Substitutions in an antibody against Borrelia acylphosphatase

Target, acylphosphatase from Borrelia garinii subsp. bavariensis (unprefixed residues): MYKQQYFISGKVQGVGFRFFTEQIANNMKLKGFVKNLNDGRVEIVAFFNTNEQMKKFEKLLKNGNKYSNIENIEKKTLDENYPFQFNNFKIYY

Starting antibody Fv (H: heavy chain, L: light chain, each numbered sequentially): VH: QVQLKESGPGLVAPSQSLSITCTVSGLSLTEYVDNWVRQPPGKGLEWLGMIEDDGDKGYNSTLKSRLSISKDNSKSQIFLKMNSLQTIDDARYYCVRRDPETNSFGYWGQGTLVTVSA VL: QAVVTQESALTTSPGETVTLTCRSSTGAVTSGYHANWVQEKPDHLFTGLIGATNKRAPGVPARFSGSLIGDKAALTITGAQTEDEAIYFCALEELVLWVFGGGTKLTVL

Structure prediction before any mutation:
Amino acid sequence: MYKQQYFISGKVQGVGFRFFTEQIANNMKLKGFVKNLNDGRVEIVAFFNTNEQMKKFEKLLKNGNKYSNIENIEKKTLDENYPFQFNNFKIYY
Amino acid sequence: QVQLKESGPGLVAPSQSLSITCTVSGLSLTEYVDNWVRQPPGKGLEWLGMIEDDGDKGYNSTLKSRLSISKDNSKSQIFLKMNSLQTIDDARYYCVRRDPETNSFGYWGQGTLVTVSA
Amino acid sequence: QAVVTQESALTTSPGETVTLTCRSSTGAVTSGYHANWVQEKPDHLFTGLIGATNKRAPGVPARFSGSLIGDKAALTITGAQTEDEAIYFCALEELVLWVFGGGTKLTVL
Repeated sequence: MYKQQYFISGKVQGVGFRFFTEQIANNMKLKGFVKNLNDGRVEIVAFFNTNEQMKKFEKLLKNGNKYSNIENIEKKTLDENYPFQFNNFKIYY
Repeated sequence: QVQLKESGPGLVAPSQSLSITCTVSGLSLTEYVDNWVRQPPGKGLEWLGMIEDDGDKGYNSTLKSRLSISKDNSKSQIFLKMNSLQTIDDARYYCVRRDPETNSFGYWGQGTLVTVSA
Repeated sequence: QAVVTQESALTTSPGETVTLTCRSSTGAVTSGYHANWVQEKPDHLFTGLIGATNKRAPGVPARFSGSLIGDKAALTITGAQTEDEAIYFCALEELVLWVFGGGTKLTVL
């Protein structure tokens, strides 16, 4: 229902942030991915069934892990026709 | 090591469907991404879509409505189906496996030529 | 859909350094997405050169390197050889989907 793209800025690469994100997403049974971008940001794509699920995910992300420091989260809604089908949530490298 | 071979119909009537099989042999990796790519005669490459070892798949946005990619792991085969072919779909069709270490388009089949004619 | 733009043709000489570039209409390179490079020789001989923007594929000569330059992905051939005469395609990734550029024909004279 809700397909969201996030760009996470700050101290978020090389600090276990992708693993942290995967743990949250797996616990919530979300589909999508997390990956590092060449500009130092982390990209997250996640599919949500409800607005409440989406807000819970965003809140947990904003808390971060022990080693990360989040400066900004940019959020974009993906087209319903985004042509990728995910069965789980995974880390891309 | 890894070898890919495409097998397709060669000639397809307009408005019909294309089915191509990619057979993968050699050492199998547990995490792989296979792609379909085509090259029309005298033109460049066009990415059609991909399928991962766990069945996740993505498609070229402009062709999504006509494409279906699937696989049979027990036979080490990946399938491309494309509907409603026209002469603009004339091309050599390739399956391509990305190298897991570098993510490069490192393993190419020989390609199979598909011609759409009356 | 993104349009990925490459030089249509470049000419170099043996021993020279040449750089091929690749840009996306959506600004995918500026947004930090990865690029791959592929070489085509006759007859339909494709070789993956670079993945993940700057990672050389196994067996690819060290004279090939990938980088980012401004808003473009770049393939640099340091000390071009006559056998490097080929067509070079970039592919730009965005949201785990790929678009190829039109290809650059490199002539080595």

All structures and binding outcomes here are computed, and none is measured.

1. Q: L:L95 in CDR-L3 rests against target Q5, L78 and Y82, and its backbone hydrogen-bonds to Y82. What does L:L95->V do? A: The mutant is far less likely to bind, by the model. No reliable complex is predicted. Valine is shorter and branches near the backbone, so it probably cannot fill the space leucine reaches.

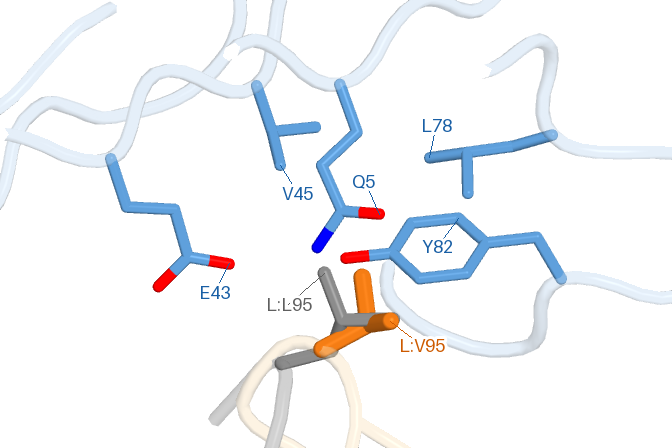
L:L95->V near target Q5, L78 and Y82, with the old side chain gray, the new one orange and target residues blue. Dashes in these pictures mark polar contacts in a single prediction; the text counts only contacts that most of the models share.

2. Q: H:K57 in CDR-H2 lies against target Q85 and shares a backbone hydrogen bond with it, while L:L95 touches Q5, L78 and Y82. How does H:K57->S + L:L95->N fare? A: The model finds binding far less likely. Again it cannot place the antibody with confidence. Polar asparagine may be a poor substitute for leucine beside L78 and Y82, but the two effects cannot be separated.

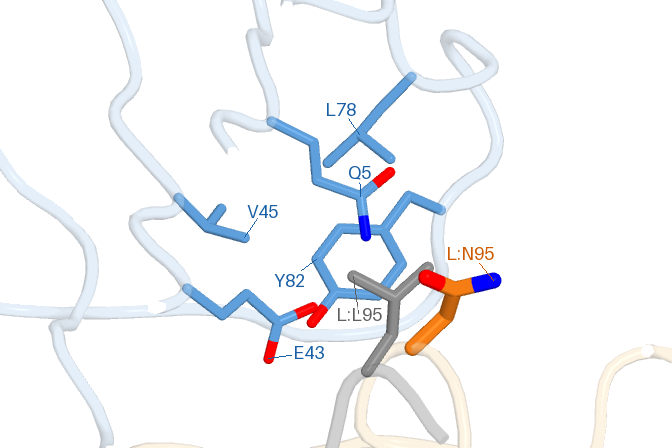
L:L95->N overlaid on the parent sequence's pose, near target Q5, L78 and Y82.

3. Q: L:L96's place in CDR-L3 starts out as L:V96, among target F33, F84 and Y92. What follows from L:V96->L? A: Binding becomes far more likely, by the model, and this mutant is now the parent sequence. Leucine keeps all three partners and also reaches F86. Its extra carbon probably fills this aromatic cluster better, burying more nonpolar surface.

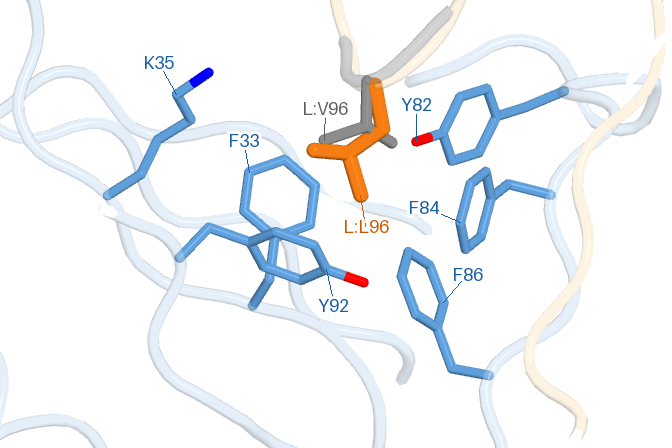
L:V96->L among target F33, F84, F86 and Y92.

4. Q: L:S31 in CDR-L1 hydrogen-bonds to target R41 through its backbone. Does L:S31->G matter? A: The predicted chance of binding is about the same, so the parent sequence stays. Glycine makes the same bond, which suggests the serine side chain adds little.

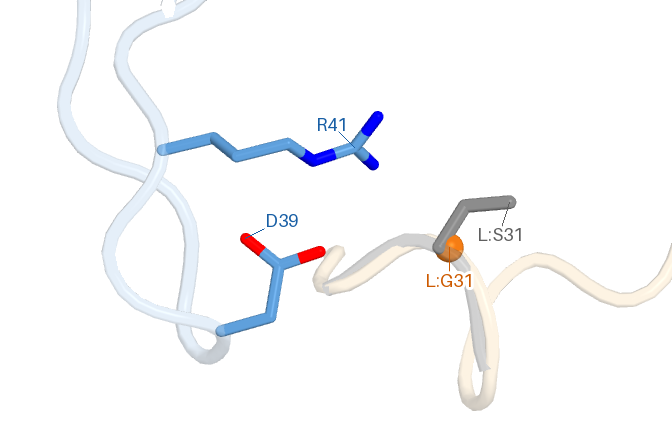
L:S31->G beside target D39 and R41.

5. Q: What if L:S31->R puts a positive charge at that same backbone contact with target R41? A: The model sees no real difference, and serine stays. The backbone bond persists, and elsewhere H:D54 gains a hydrogen bond to target N88. The arginine side chain finds no partner and may simply face solvent.

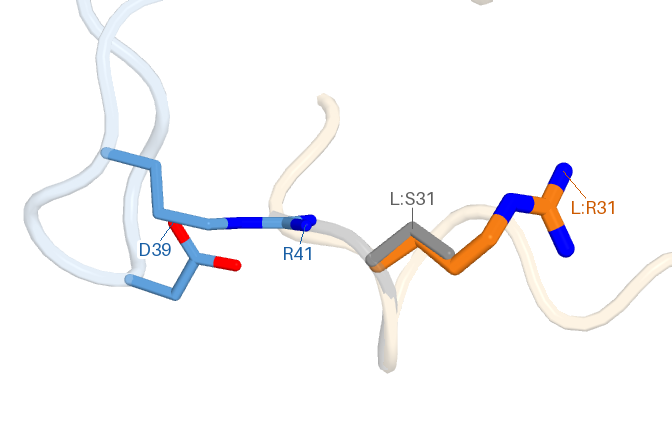
L:S31->R beside target D39 and R41.

6. Q: H:K57 meets target Q85 with both backbone and side chain. What is the effect of H:K57->I? A: This mutant is about as likely to bind as the parent sequence, by the model, and is not kept. The backbone bond survives while the packing against Q85 goes, so that packing appears dispensable.

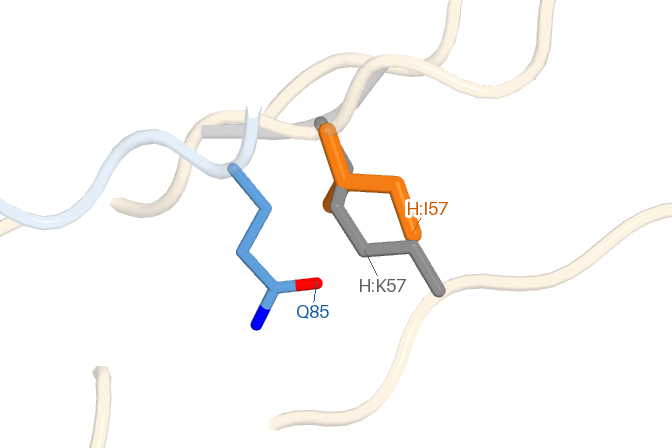
H:K57->I beside target Q85.

7. Q: H:V33 in CDR-H1 has no lasting contact with the target. What comes of H:V33->E? A: By the model, the mutant is more likely to bind, and it becomes the parent sequence. Glutamate makes no steady contact either. Elsewhere, H:D56 trades a hydrogen bond to target N87 for one to Y92, H:E52 loses its hydrogen bond to Y92, and L:H34 settles against N38. The effect may be indirect, as these shifts do not clearly explain it.

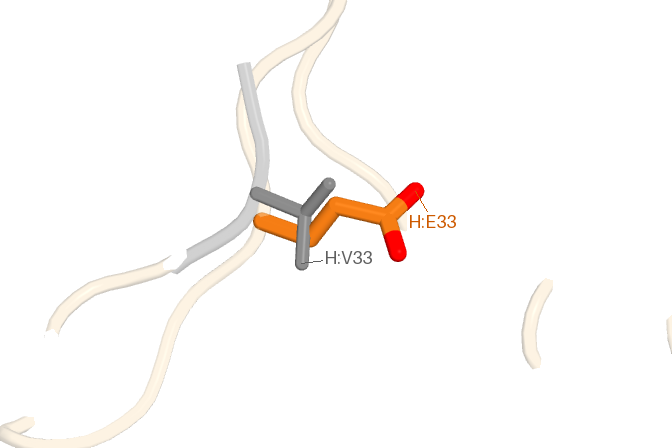
H:V33->E, with no target residue close enough to draw.

8. Q: In CDR-H2, H:E52 forms a salt bridge with target K90 and leans on Y92, while H:G58 only grazes P83 and F84. How does H:E52->D + H:G58->F compare? A: It is far less likely to bind, by the model. Aspartate keeps the salt bridge and hydrogen-bonds to Y92, and phenylalanine meets F86 and Y92. However, H:M50 loses F84, H:D56 loses F86, and H:D54 loses its backbone bond to N87. The new ring may crowd the loop, though neither substitution is isolated.

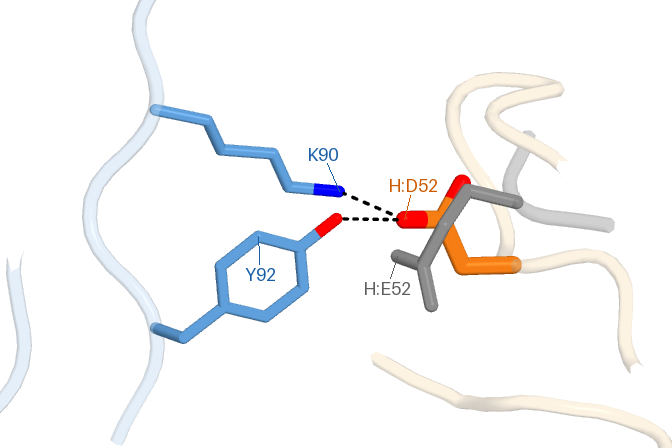
H:E52->D beside target K90 and Y92.

9. Q: H:D56 touches target F86 and hydrogen-bonds to Y92 and the N87 backbone, while L:T53 in CDR-L2 hydrogen-bonds to N38. What happens with H:D56->F + L:T53->W? A: The modelled likelihood of binding falls sharply. Phenylalanine lies against F84, F86 and K90, and tryptophan against N38, but neither replaces the old hydrogen bonds. The backbone bonds from H:D54 to N87 and H:K57 to Q85 also vanish. Added bulk may displace these neighbours, and either substitution could be responsible.

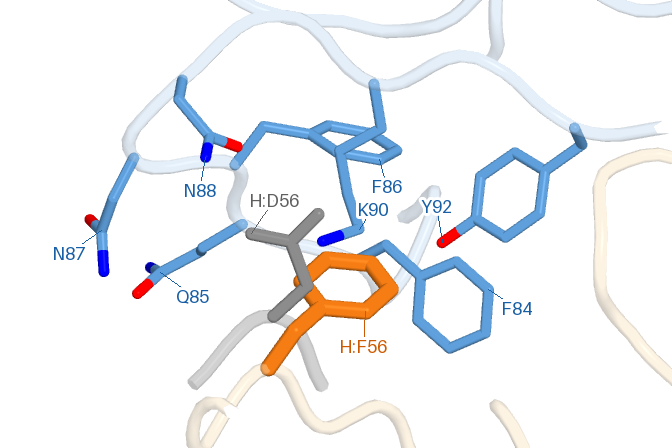
H:D56->F near target F84, F86, N87, K90 and Y92.

10. Q: H:D56 contacts target F86, N87 and Y92, and H:N103 in CDR-H3 just brushes Y93. What about H:D56->T + H:N103->L? A: Binding is neither more nor less likely, by the model, so the parent sequence stands. Threonine retains F86 and the bond to the N87 backbone, H:E52 takes over the bond to Y92, and leucine rests on Y93. A small neutral residue seems tolerable at H:56, unless the two effects cancel.

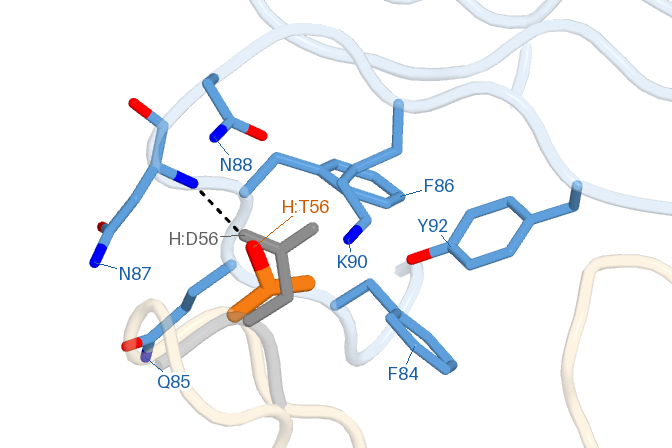
H:D56->T near target F86, N87 and Y92.

11. Q: With H:K57 still lying along target Q85 and bonded to its backbone, what does H:K57->T do? A: The model makes this mutant far less likely to bind. Threonine keeps the backbone bond and loses the packing, and the Y92 hydrogen bond passes from H:D56 to H:E52. Isoleucine lost the same packing harmlessly in an earlier parent sequence, so the contacts do not explain the drop.

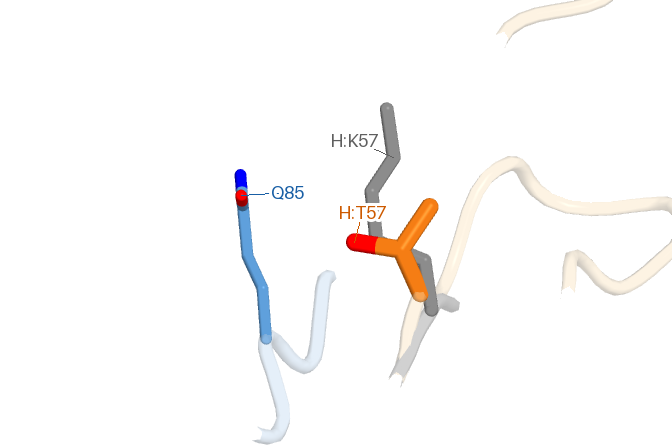
H:K57->T beside target Q85.

12. Q: H:Y59 in CDR-H2 shares a backbone hydrogen bond with target P83, and L:H34 in CDR-L1 touches N38. How does H:Y59->W + L:H34->Q fare? A: The pair is more likely to bind, by the model, and both substitutions enter the parent sequence. Tryptophan keeps the backbone bond and spreads over P83, F84 and Q85, while H:K64 loses touch with P83. Glutamine leaves N38 and hydrogen-bonds to the Y93 backbone. The broader ring, the new bond or both could account for the gain.

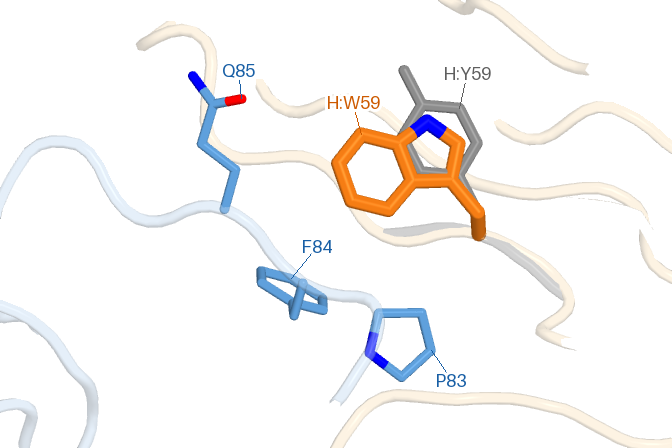
H:Y59->W beside target P83, F84 and Q85.

13. Q: L:S31 holds target R41 only through its backbone. What does the negative charge of L:S31->E change? A: The prediction for binding hardly moves, and serine remains. Glutamate keeps the backbone bond and adds a salt bridge to R41. Such a pair, if exposed, may barely repay the cost of shedding water.

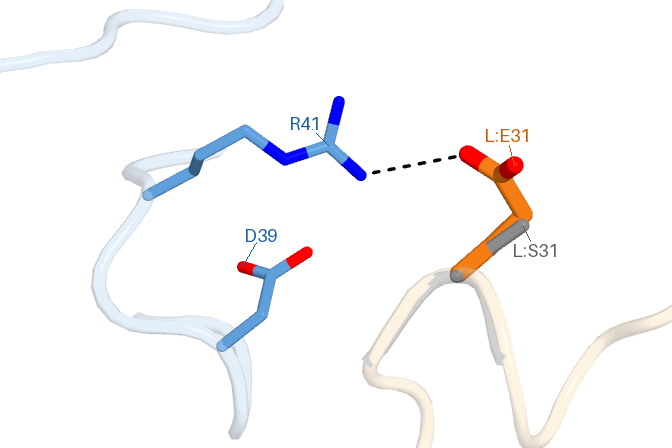
L:S31->E beside target D39 and R41.

14. Q: H:G58 makes only glancing contact with target P83 and F84. What results from H:G58->T? A: Binding is far less likely, by the model. Threonine presses on F84, H:M50 shifts from F84 to F86, and the bonds from H:D54 to N87 and H:D56 to Y92 break. The first and second of these losses echo the phenylalanine mutant only in part: both mutants cost H:M50 its F84 contact and H:D54 its N87 bond. That suggests the loop needs glycine's small size or backbone freedom.

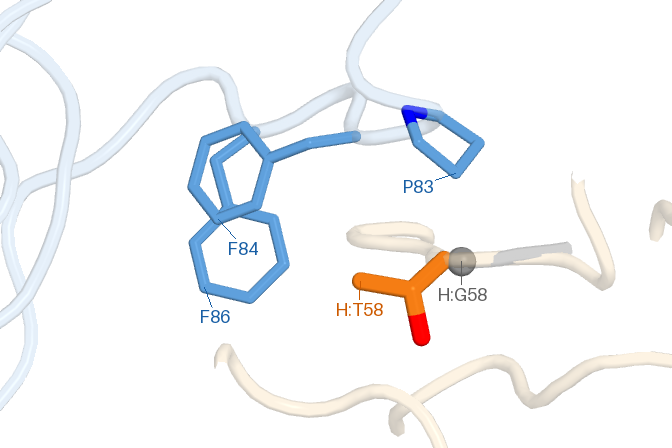
H:G58->T near target P83, F84 and F86.

15. Q: H:E52 pairs with target K90 and lies against Y92. What is the outcome of H:E52->T? A: By the model, the odds of binding are essentially unchanged, and glutamate is retained. Threonine still touches Y92 but forms no salt bridge. H:D56 and L:L97 gain contact with F84, which may compensate, or nearby H:D54 may be partner enough for K90.

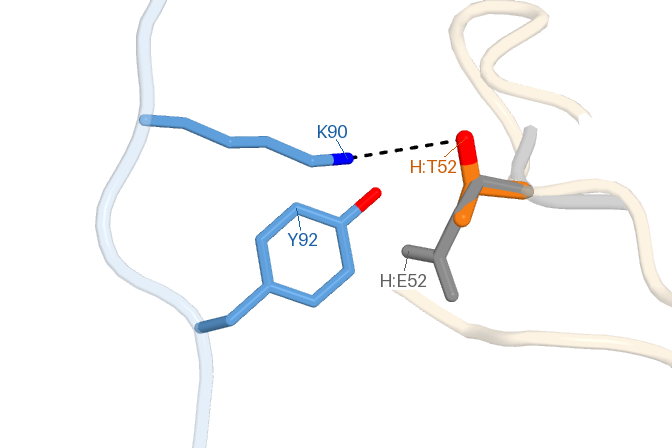
H:E52->T beside target K90 and Y92.

16. Q: H:D56 touches target F86 and hydrogen-bonds to N87 and Y92. What does H:D56->A do? A: The mutant is about equally likely to bind, by the model, and the parent sequence is unchanged. Alanine only skims the surface and makes neither bond. Aspartate's contacts therefore seem to add little overall, consistent with the threonine mutant.

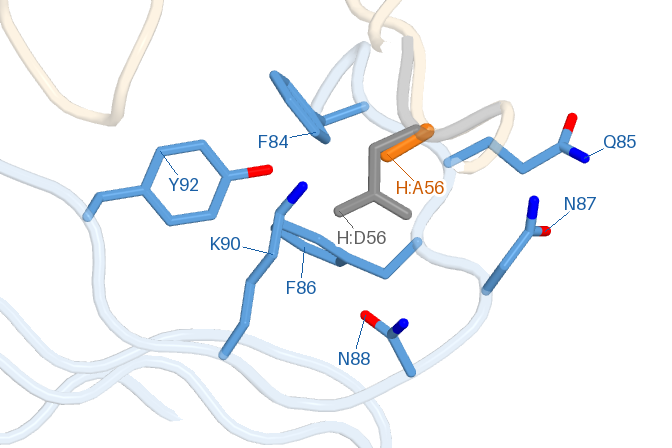
H:D56->A near target F86, N87 and Y92.

17. Q: H:N103 now hydrogen-bonds to the backbone of target Y93, and L:L97 in CDR-L3 sits against Y82 and P83. How does H:N103->Y + L:L97->W compare? A: The model rates binding far less likely. Tyrosine lies against Y93, whose backbone now bonds to H:R98, and tryptophan keeps P83 but loses Y82. The larger rings may fit poorly, but the blame cannot be assigned to one.

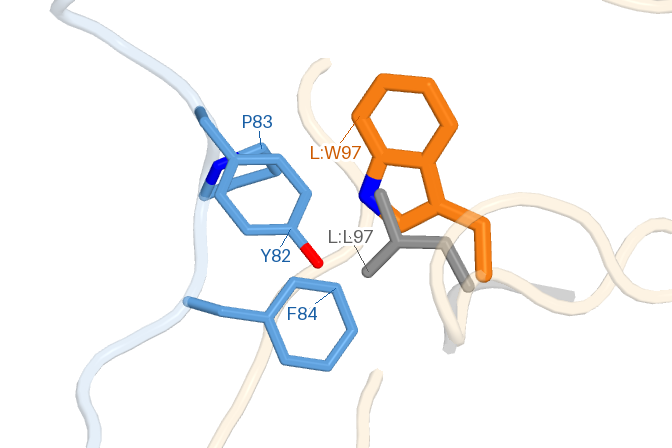
L:L97->W near target Y82, P83 and F84.

The best design carries L:V96->L + H:V33->E + H:Y59->W + L:H34->Q and is far more likely to bind than the start, by the model, with a confidently predicted interface.

Final sequence: VH: QVQLKESGPGLVAPSQSLSITCTVSGLSLTEYEDNWVRQPPGKGLEWLGMIEDDGDKGWNSTLKSRLSISKDNSKSQIFLKMNSLQTIDDARYYCVRRDPETNSFGYWGQGTLVTVSA VL: QAVVTQESALTTSPGETVTLTCRSSTGAVTSGYQANWVQEKPDHLFTGLIGATNKRAPGVPARFSGSLIGDKAALTITGAQTEDEAIYFCALEELLLWVFGGGTKLTVL

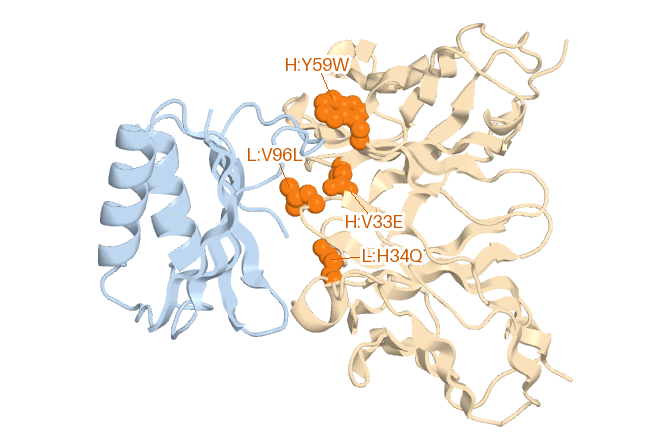
The final complex, with the target pale blue, the binder pale orange and side chains that differ from the start as orange spheres.

The predictions favor leucine at L:96, within target F33, F84, F86 and Y92, and at L:95, against Q5, L78 and Y82. They favor glycine at H:58, in a loop whose backbone bonds to P83, Q85 and N87. Tryptophan at H:59 and glutamine at L:34 are supported as a pair, and glutamate at H:33 helps for unclear reasons. L:Y33, bonded to Q5, N38 and E43, and L:E93, paired with K35, are part of the interface but were never varied.

L:31 tolerates small or charged side chains, H:52 accepts threonine, and H:56 accepts alanine, so individual salt bridges and hydrogen bonds there appear optional. The predictions argue against valine at L:95, threonine at H:57 and a side chain at H:58. Large rings at H:56, L:53, H:103 and L:97 also warrant caution, though each was tried only in a pair.